Engineer: Which surface does this 64-residue minibinder cover on its target, a Sphingobacterium enzyme resembling the ribosomal protein S18 acetylase RimI?

The target sequence is MKKIVTVNKENAGLVYGLFNLYRVFYGKEPDLALARKYIDERVRQADSIIFVALEDGVPIGFTQLYPSFSSARLVKNWIINDLYVLEDSRSQGVGTLLLERAFHEAAKRGATAVLISTQQTNRTARRLYQYLGFREKEQASEFVDYWLELDTDGRRDG

The starting binder is MLEINLPEIDFTPEEKEAFLTALSYFIQSGGGLHEVEIPEETDKEIEKYSPSISRKVQKWQDSR

Analyst: It covers a largely hydrophobic surface formed by the target strand carrying Val114 and Ile116 and the helices carrying Phe103, Leu128 and Leu132. The binder's short strand pairs with the target strand, and its first helix lies against those helices. A central loop reaches target Phe25 and Tyr26, and a second helix runs past target Tyr131 and Arg135. All structures and binding effects here are model predictions, so experiments could show something different.

Engineer: With the starting binder as the baseline, what do E17S, A22P and F26K do in the first helix?

Analyst: Computed binding goes down sharply, and no reliable bound arrangement emerges. Binder Phe26 originally nestles among target Thr118, Ala125, Leu128, Tyr129 and Leu132, while binder Glu17 and Ala22 only graze the surface. Burying a lysine and interrupting a helix with proline could both be costly, but their effects aren't separated.

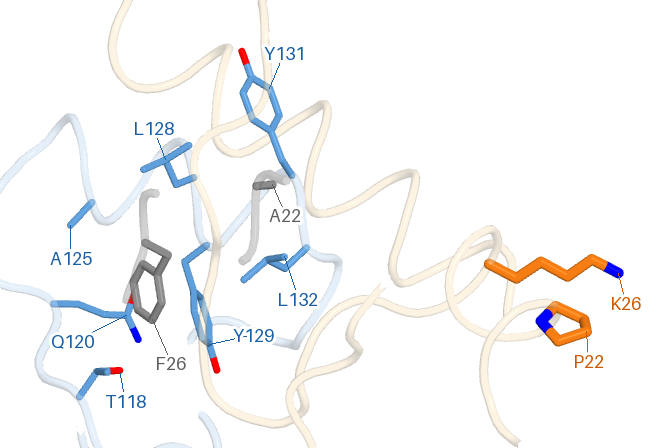
F26K and A22P are laid onto the earlier pose near target Leu128, Tyr129 and Leu132, with old side chains gray, new ones orange and target residues blue. The close-ups each come from a single predicted structure, whose polar contacts are dashed; the description keeps to bonds found in a majority of the models.

Engineer: What about L33A in the central loop, with S50T and Q58R in the second helix?

Analyst: That design is a much poorer predicted binder, and it sits differently. Binder residue 33 shifts from target Tyr26 to Phe25, and binder Thr50 adds a hydrogen bond to target Tyr131. Binder Arg58 loses the glutamine's hydrogen bond to the target Gly133 backbone.

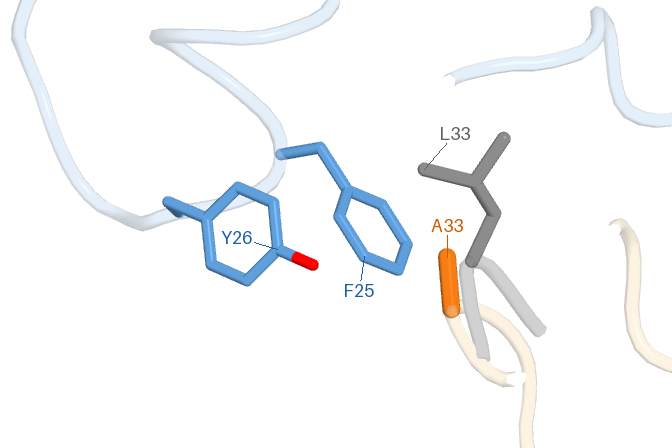
L33A is shown near target Phe25 and Tyr26, with the old binder laid onto the new pose.

Engineer: And L33K alone?

Analyst: Predicted binding is greatly reduced. Binder Leu33 rests against target Tyr26, whereas the lysine variant cannot be placed with confidence. That contact alone doesn't explain so large a drop.

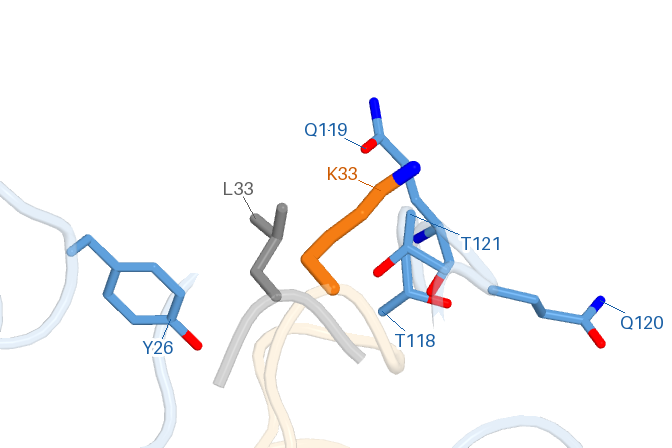
L33K is overlaid on the earlier pose near target Tyr26, Gln119 and Thr121.

Engineer: How do E17R, A22L and I27L fare in the first helix?

Analyst: Together they are computed to be strongly unfavorable. Binder Arg17 gains a salt bridge to target Glu100, binder Leu22 reaches target Leu128 and Tyr131, and binder Leu27 keeps the isoleucine's partners. However, binder Phe19, Leu23 and Tyr25 each lose some packing, suggesting that the helix settles less well.

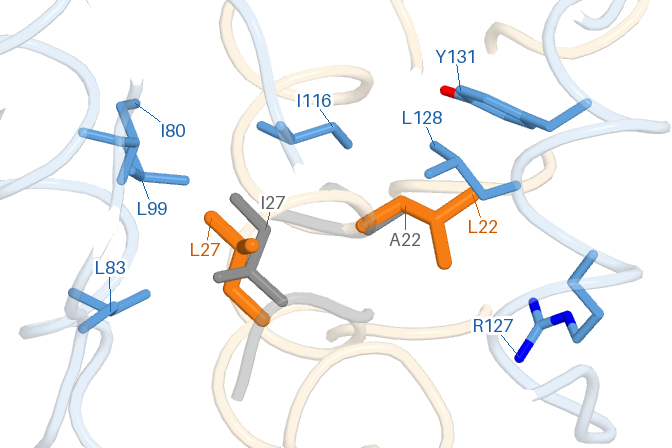
I27L and A22L appear with target Leu83, Ile116, Leu128 and Tyr131.

Engineer: What does S50L do in the second helix?

Analyst: The design is expected to be a far weaker binder. Binder Ser50 lies against target Tyr131, and with leucine there is no dependable placement. The space may suit only a small side chain.

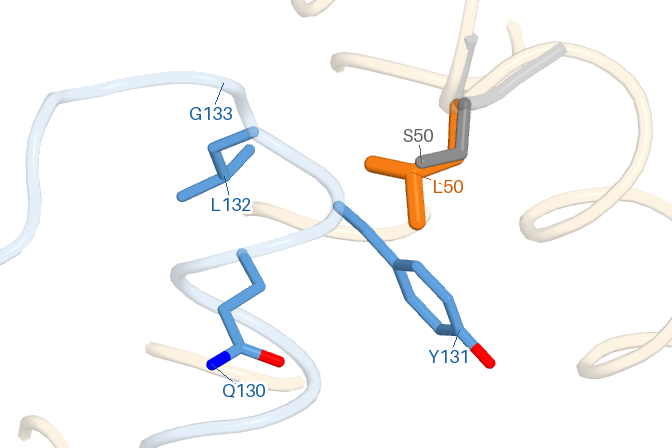
S50L is overlaid on the earlier pose beside target Tyr131 and Leu132.

Engineer: And F19V in the first helix?

Analyst: Computed binding goes down steeply, leaving the complex uncertain. Binder Phe19 contacts target Leu132 and Phe134, and valine is probably too short to fill the ring's place.

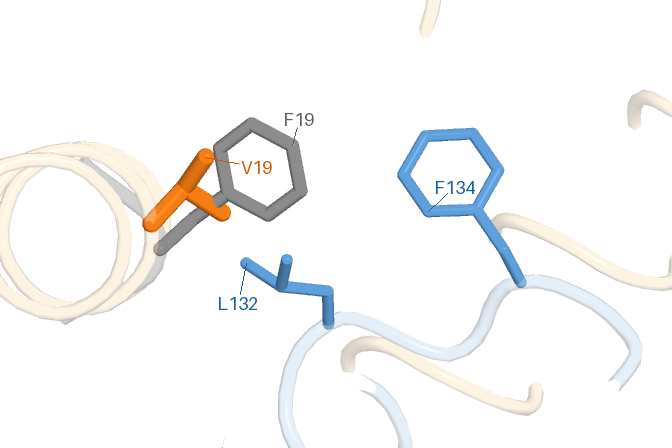
F19V is overlaid on the earlier pose near target Leu132 and Phe134.

Engineer: What happens with L2D in the strand, plus E35Y and I38Y in the central loop?

Analyst: Predicted binding is much reduced, with no clear docking position. In the baseline, binder Leu2 meets target Tyr129 and Phe134, binder Ile38 meets target Leu128, and binder Glu35 makes little contact. Aspartate would plausibly fit badly among aromatic rings, though either tyrosine could contribute.

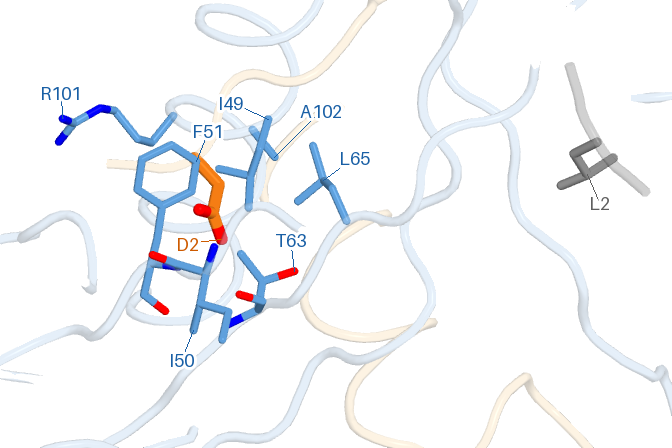
L2D is overlaid on the earlier pose, with target Ile49, Phe51 and Leu65 drawn.

Engineer: How about L33P in that loop?

Analyst: It gives a far poorer predicted binder. No trustworthy structure shows what replaces the leucine's contact with target Tyr26. Proline restricts the backbone and may distort the loop.

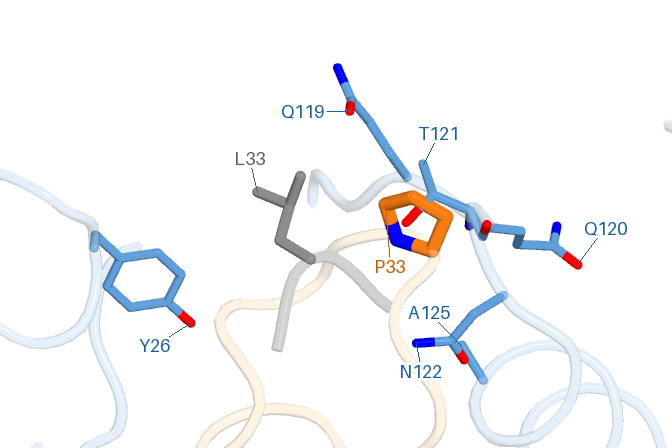
L33P is overlaid on the earlier pose near target Tyr26, Thr121 and Asn122.

Engineer: And H34I, next door?

Analyst: Predicted binding is improved, and this becomes the baseline. Binder His34 touches target Phe25 and hydrogen-bonds to its backbone. Isoleucine gives up that bond but lies against both target Phe25 and Tyr26, while its own backbone bonds to target Asn122. A branched hydrocarbon seems to suit this aromatic pair.

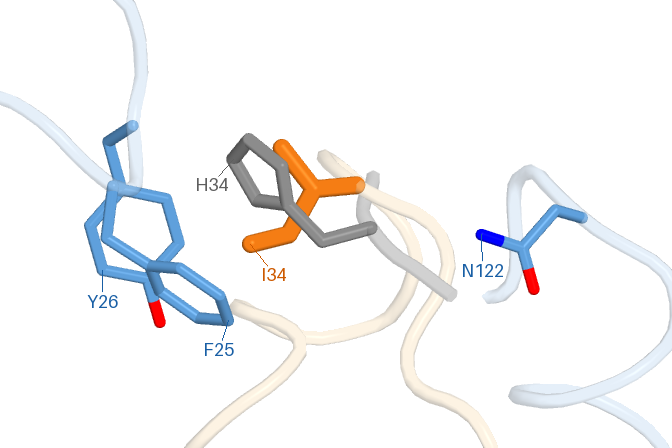
H34I appears with target Phe25, Tyr26 and Asn122.

Engineer: What do A22M and Q28I in the first helix do alongside Q61R in the second?

Analyst: They are computed to be highly unfavorable, and the binder's position becomes uncertain. Binder Gln28 and Gln61 hydrogen-bond to the target backbone at Val85 and Arg135, respectively. Disturbing those bonds, or enlarging the lightly contacting binder Ala22, might be responsible.

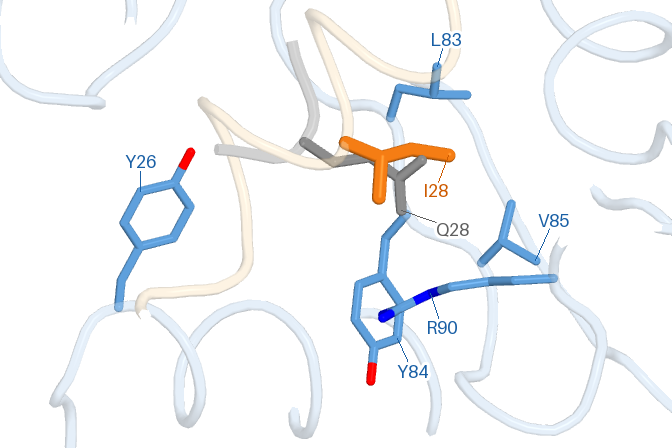
Q28I appears with target Tyr26, Leu83 and Val85.

Engineer: What about D62E, near the end of the second helix?

Analyst: Computed binding goes down. Both aspartate and the longer glutamate form a salt bridge with target Arg135, so the contacts don't explain the loss.

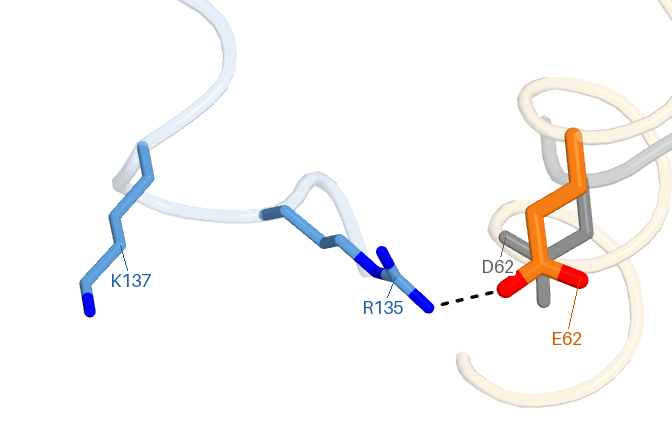
D62E appears with target Arg135 and Lys137.

Engineer: And M1I at the N-terminus, with F19Y and D43E in the helices?

Analyst: Predicted binding is essentially unchanged, so the baseline stays. Binder Ile1 keeps target Leu115 but loses Ile79 and Ser117, and binder Tyr19 keeps target Leu132 but loses Phe134. Binder Glu43 preserves the aspartate's salt bridge to target Arg127 and hydrogen bond to target Tyr131.

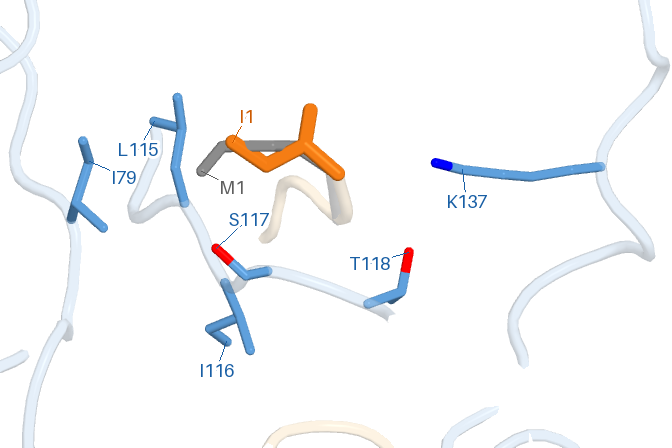
M1I appears with target Ile79, Leu115 and Ser117.

Engineer: How does the strand take L2Y?

Analyst: The design is expected to be a weaker binder. Tyrosine keeps the leucine's contacts and adds a hydrogen bond to target Tyr129. Among shifts elsewhere, binder Phe19 loses target Phe134, and binder Ile34 loses its bond to target Asn122. Accommodating the ring may cost more than it gains.

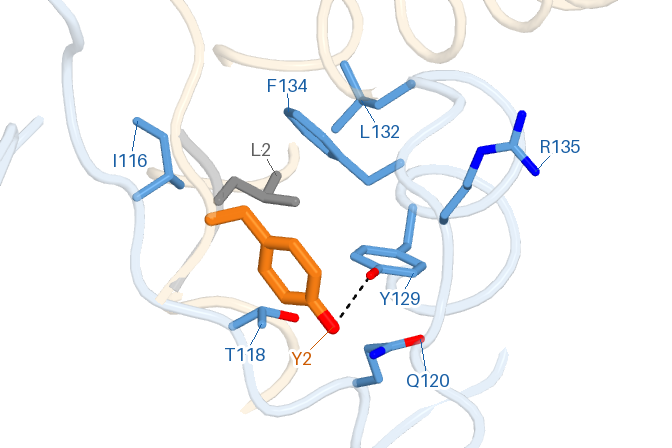
L2Y appears with target Ile116, Tyr129 and Phe134.

Engineer: And L2I?

Analyst: Computed binding goes up, and L2I joins the baseline. Isoleucine keeps the backbone pairing with target Ile116 and now also packs against that residue, still touching target Thr118, Tyr129 and Phe134. Beta-branched residues favor strands, which may help here.

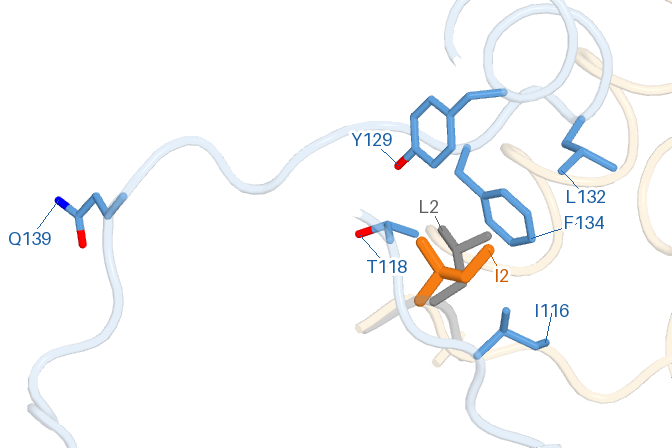
L2I appears with target Ile116, Thr118, Tyr129 and Phe134.

Engineer: What does E35Y do by itself in the central loop?

Analyst: Predicted binding is severely reduced, without a convincing bound structure. In this baseline, binder Glu35 lies against target Asn122. A bulky neutral ring may suit that polar edge less well than a flexible acid.

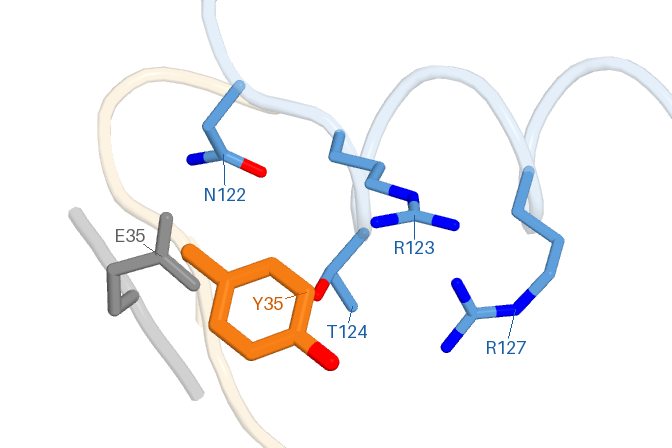
E35Y is overlaid on the earlier pose near target Asn122, Arg123 and Thr124.

Engineer: What about M1F at the terminus, L20F in the first helix and I34T in the loop?

Analyst: The result is a much poorer predicted binder. Binder Phe1 trades target Ile116 for Ser117, and binder Phe20 keeps the leucine's partners. Binder Thr34 loses target Tyr26 and Asn122, and the salt bridge from binder Lys16 to target Glu100 disappears. A looser loop could contribute, but no mutation is isolated.

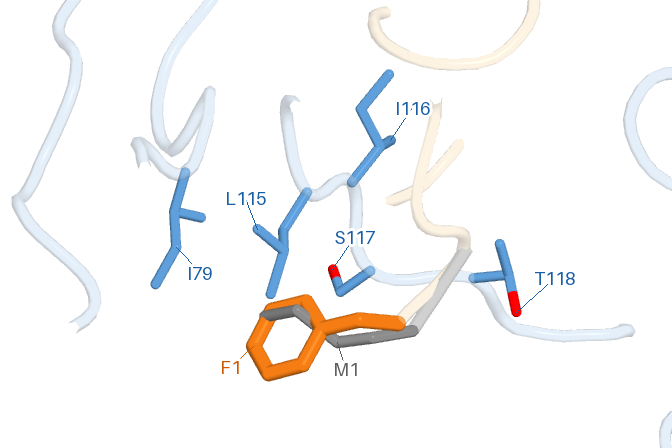
M1F appears with target Ile79, Leu115 and Ser117.

Engineer: And L33K in the loop, combined with D43E and S50A in the second helix?

Analyst: This is a better predicted binder, and all three carry forward. Binder Lys33 exchanges packing against target Tyr26 for hydrogen bonds to target Gln119 and, through its backbone, Thr121. Binder Glu43 retains the bonds to target Arg127 and Tyr131, and binder Ala50 stays against that tyrosine. Since L33K alone is strongly unfavorable in the starting binder, its effect apparently depends on the surrounding sequence.

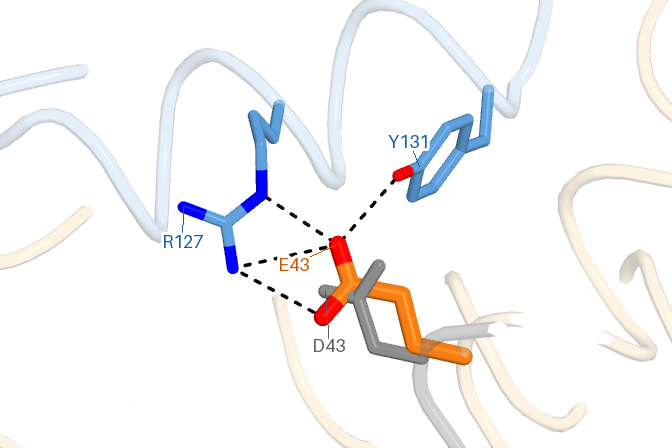
D43E appears with target Arg127 and Tyr131.

Engineer: How do P7M, in the loop after the strand, and Q28M and S29G, at the first helix's end, fare?

Analyst: They are computed to be favorable and enter the baseline. Binder Pro7 only brushes target Ala107, whereas methionine reaches target Phe103. Binder Met28 loses the glutamine's hydrogen bond to target Val85 but fits against target Phe25, Tyr84, Val85 and Arg90. Binder residue 29 makes little contact either way. The added hydrophobic packing plausibly helps, though the gain belongs to the group.

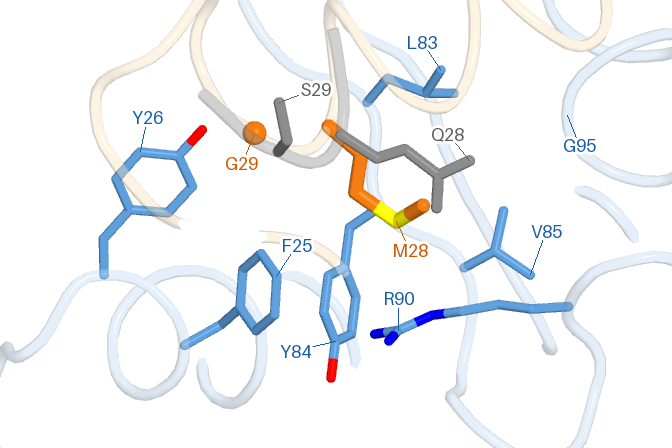
Q28M and S29G appear with target Phe25, Tyr26, Tyr84 and Val85.

Engineer: What does V36L do in the central loop?

Analyst: Computed binding stays about level, and the baseline keeps valine. Either side chain touches target Phe25, so the extra carbon seems to add little.

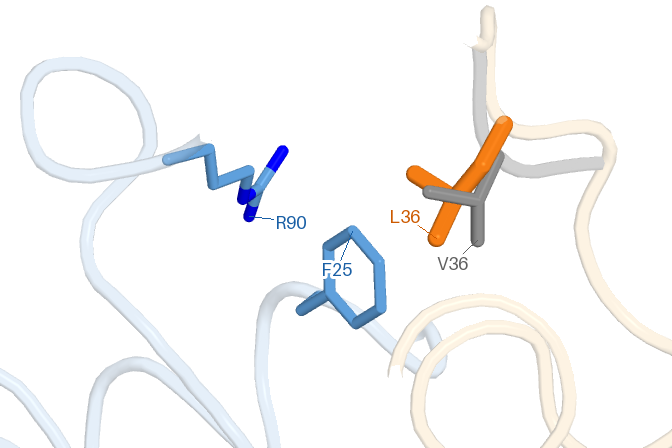
V36L appears with target Phe25 and Arg90.

Engineer: Which design is best overall?

Analyst: The one carrying L2I, P7M, Q28M, S29G, L33K, H34I, D43E and S50A. It is expected to be a far stronger binder than the start, and its interface is confidently predicted.

Its sequence is MIEINLMEIDFTPEEKEAFLTALSYFIMGGGGKIEVEIPEETEKEIEKYAPSISRKVQKWQDSR

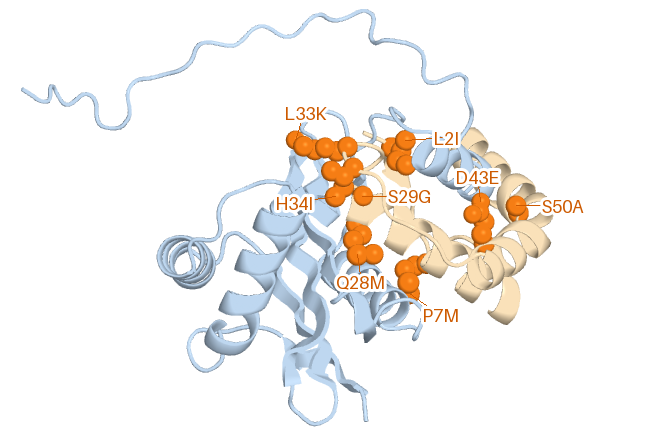
The whole final complex shows the target in pale blue and the binder in pale orange, with side chains that differ from the start as orange spheres.

Engineer: So what does this target want from a binder?

Analyst: The predictions favor a strand paired with target Val114 and Ile116, beside a hydrophobic helix face built from binder Phe19, Leu20, Leu23, Phe26 and Ile27. The clearest individual gains come from isoleucine at binder position 2, against target Ile116, and at binder position 34, against target Phe25 and Tyr26.

They also favor methionines at binder positions 7 and 28 and alanine at 50, though only as parts of combinations. Acids at binder positions 43 and 62 meet target Arg127 and Arg135, with aspartate preferred at 62.

In the binder, the predictions argue against tyrosine at 2 or 35, valine in place of the aromatic ring at 19, leucine at 50 and proline at 33. Lysine at 33 needs judging in context. An extra hydrogen bond or salt bridge is no guarantee of better computed binding, especially when packing is lost elsewhere.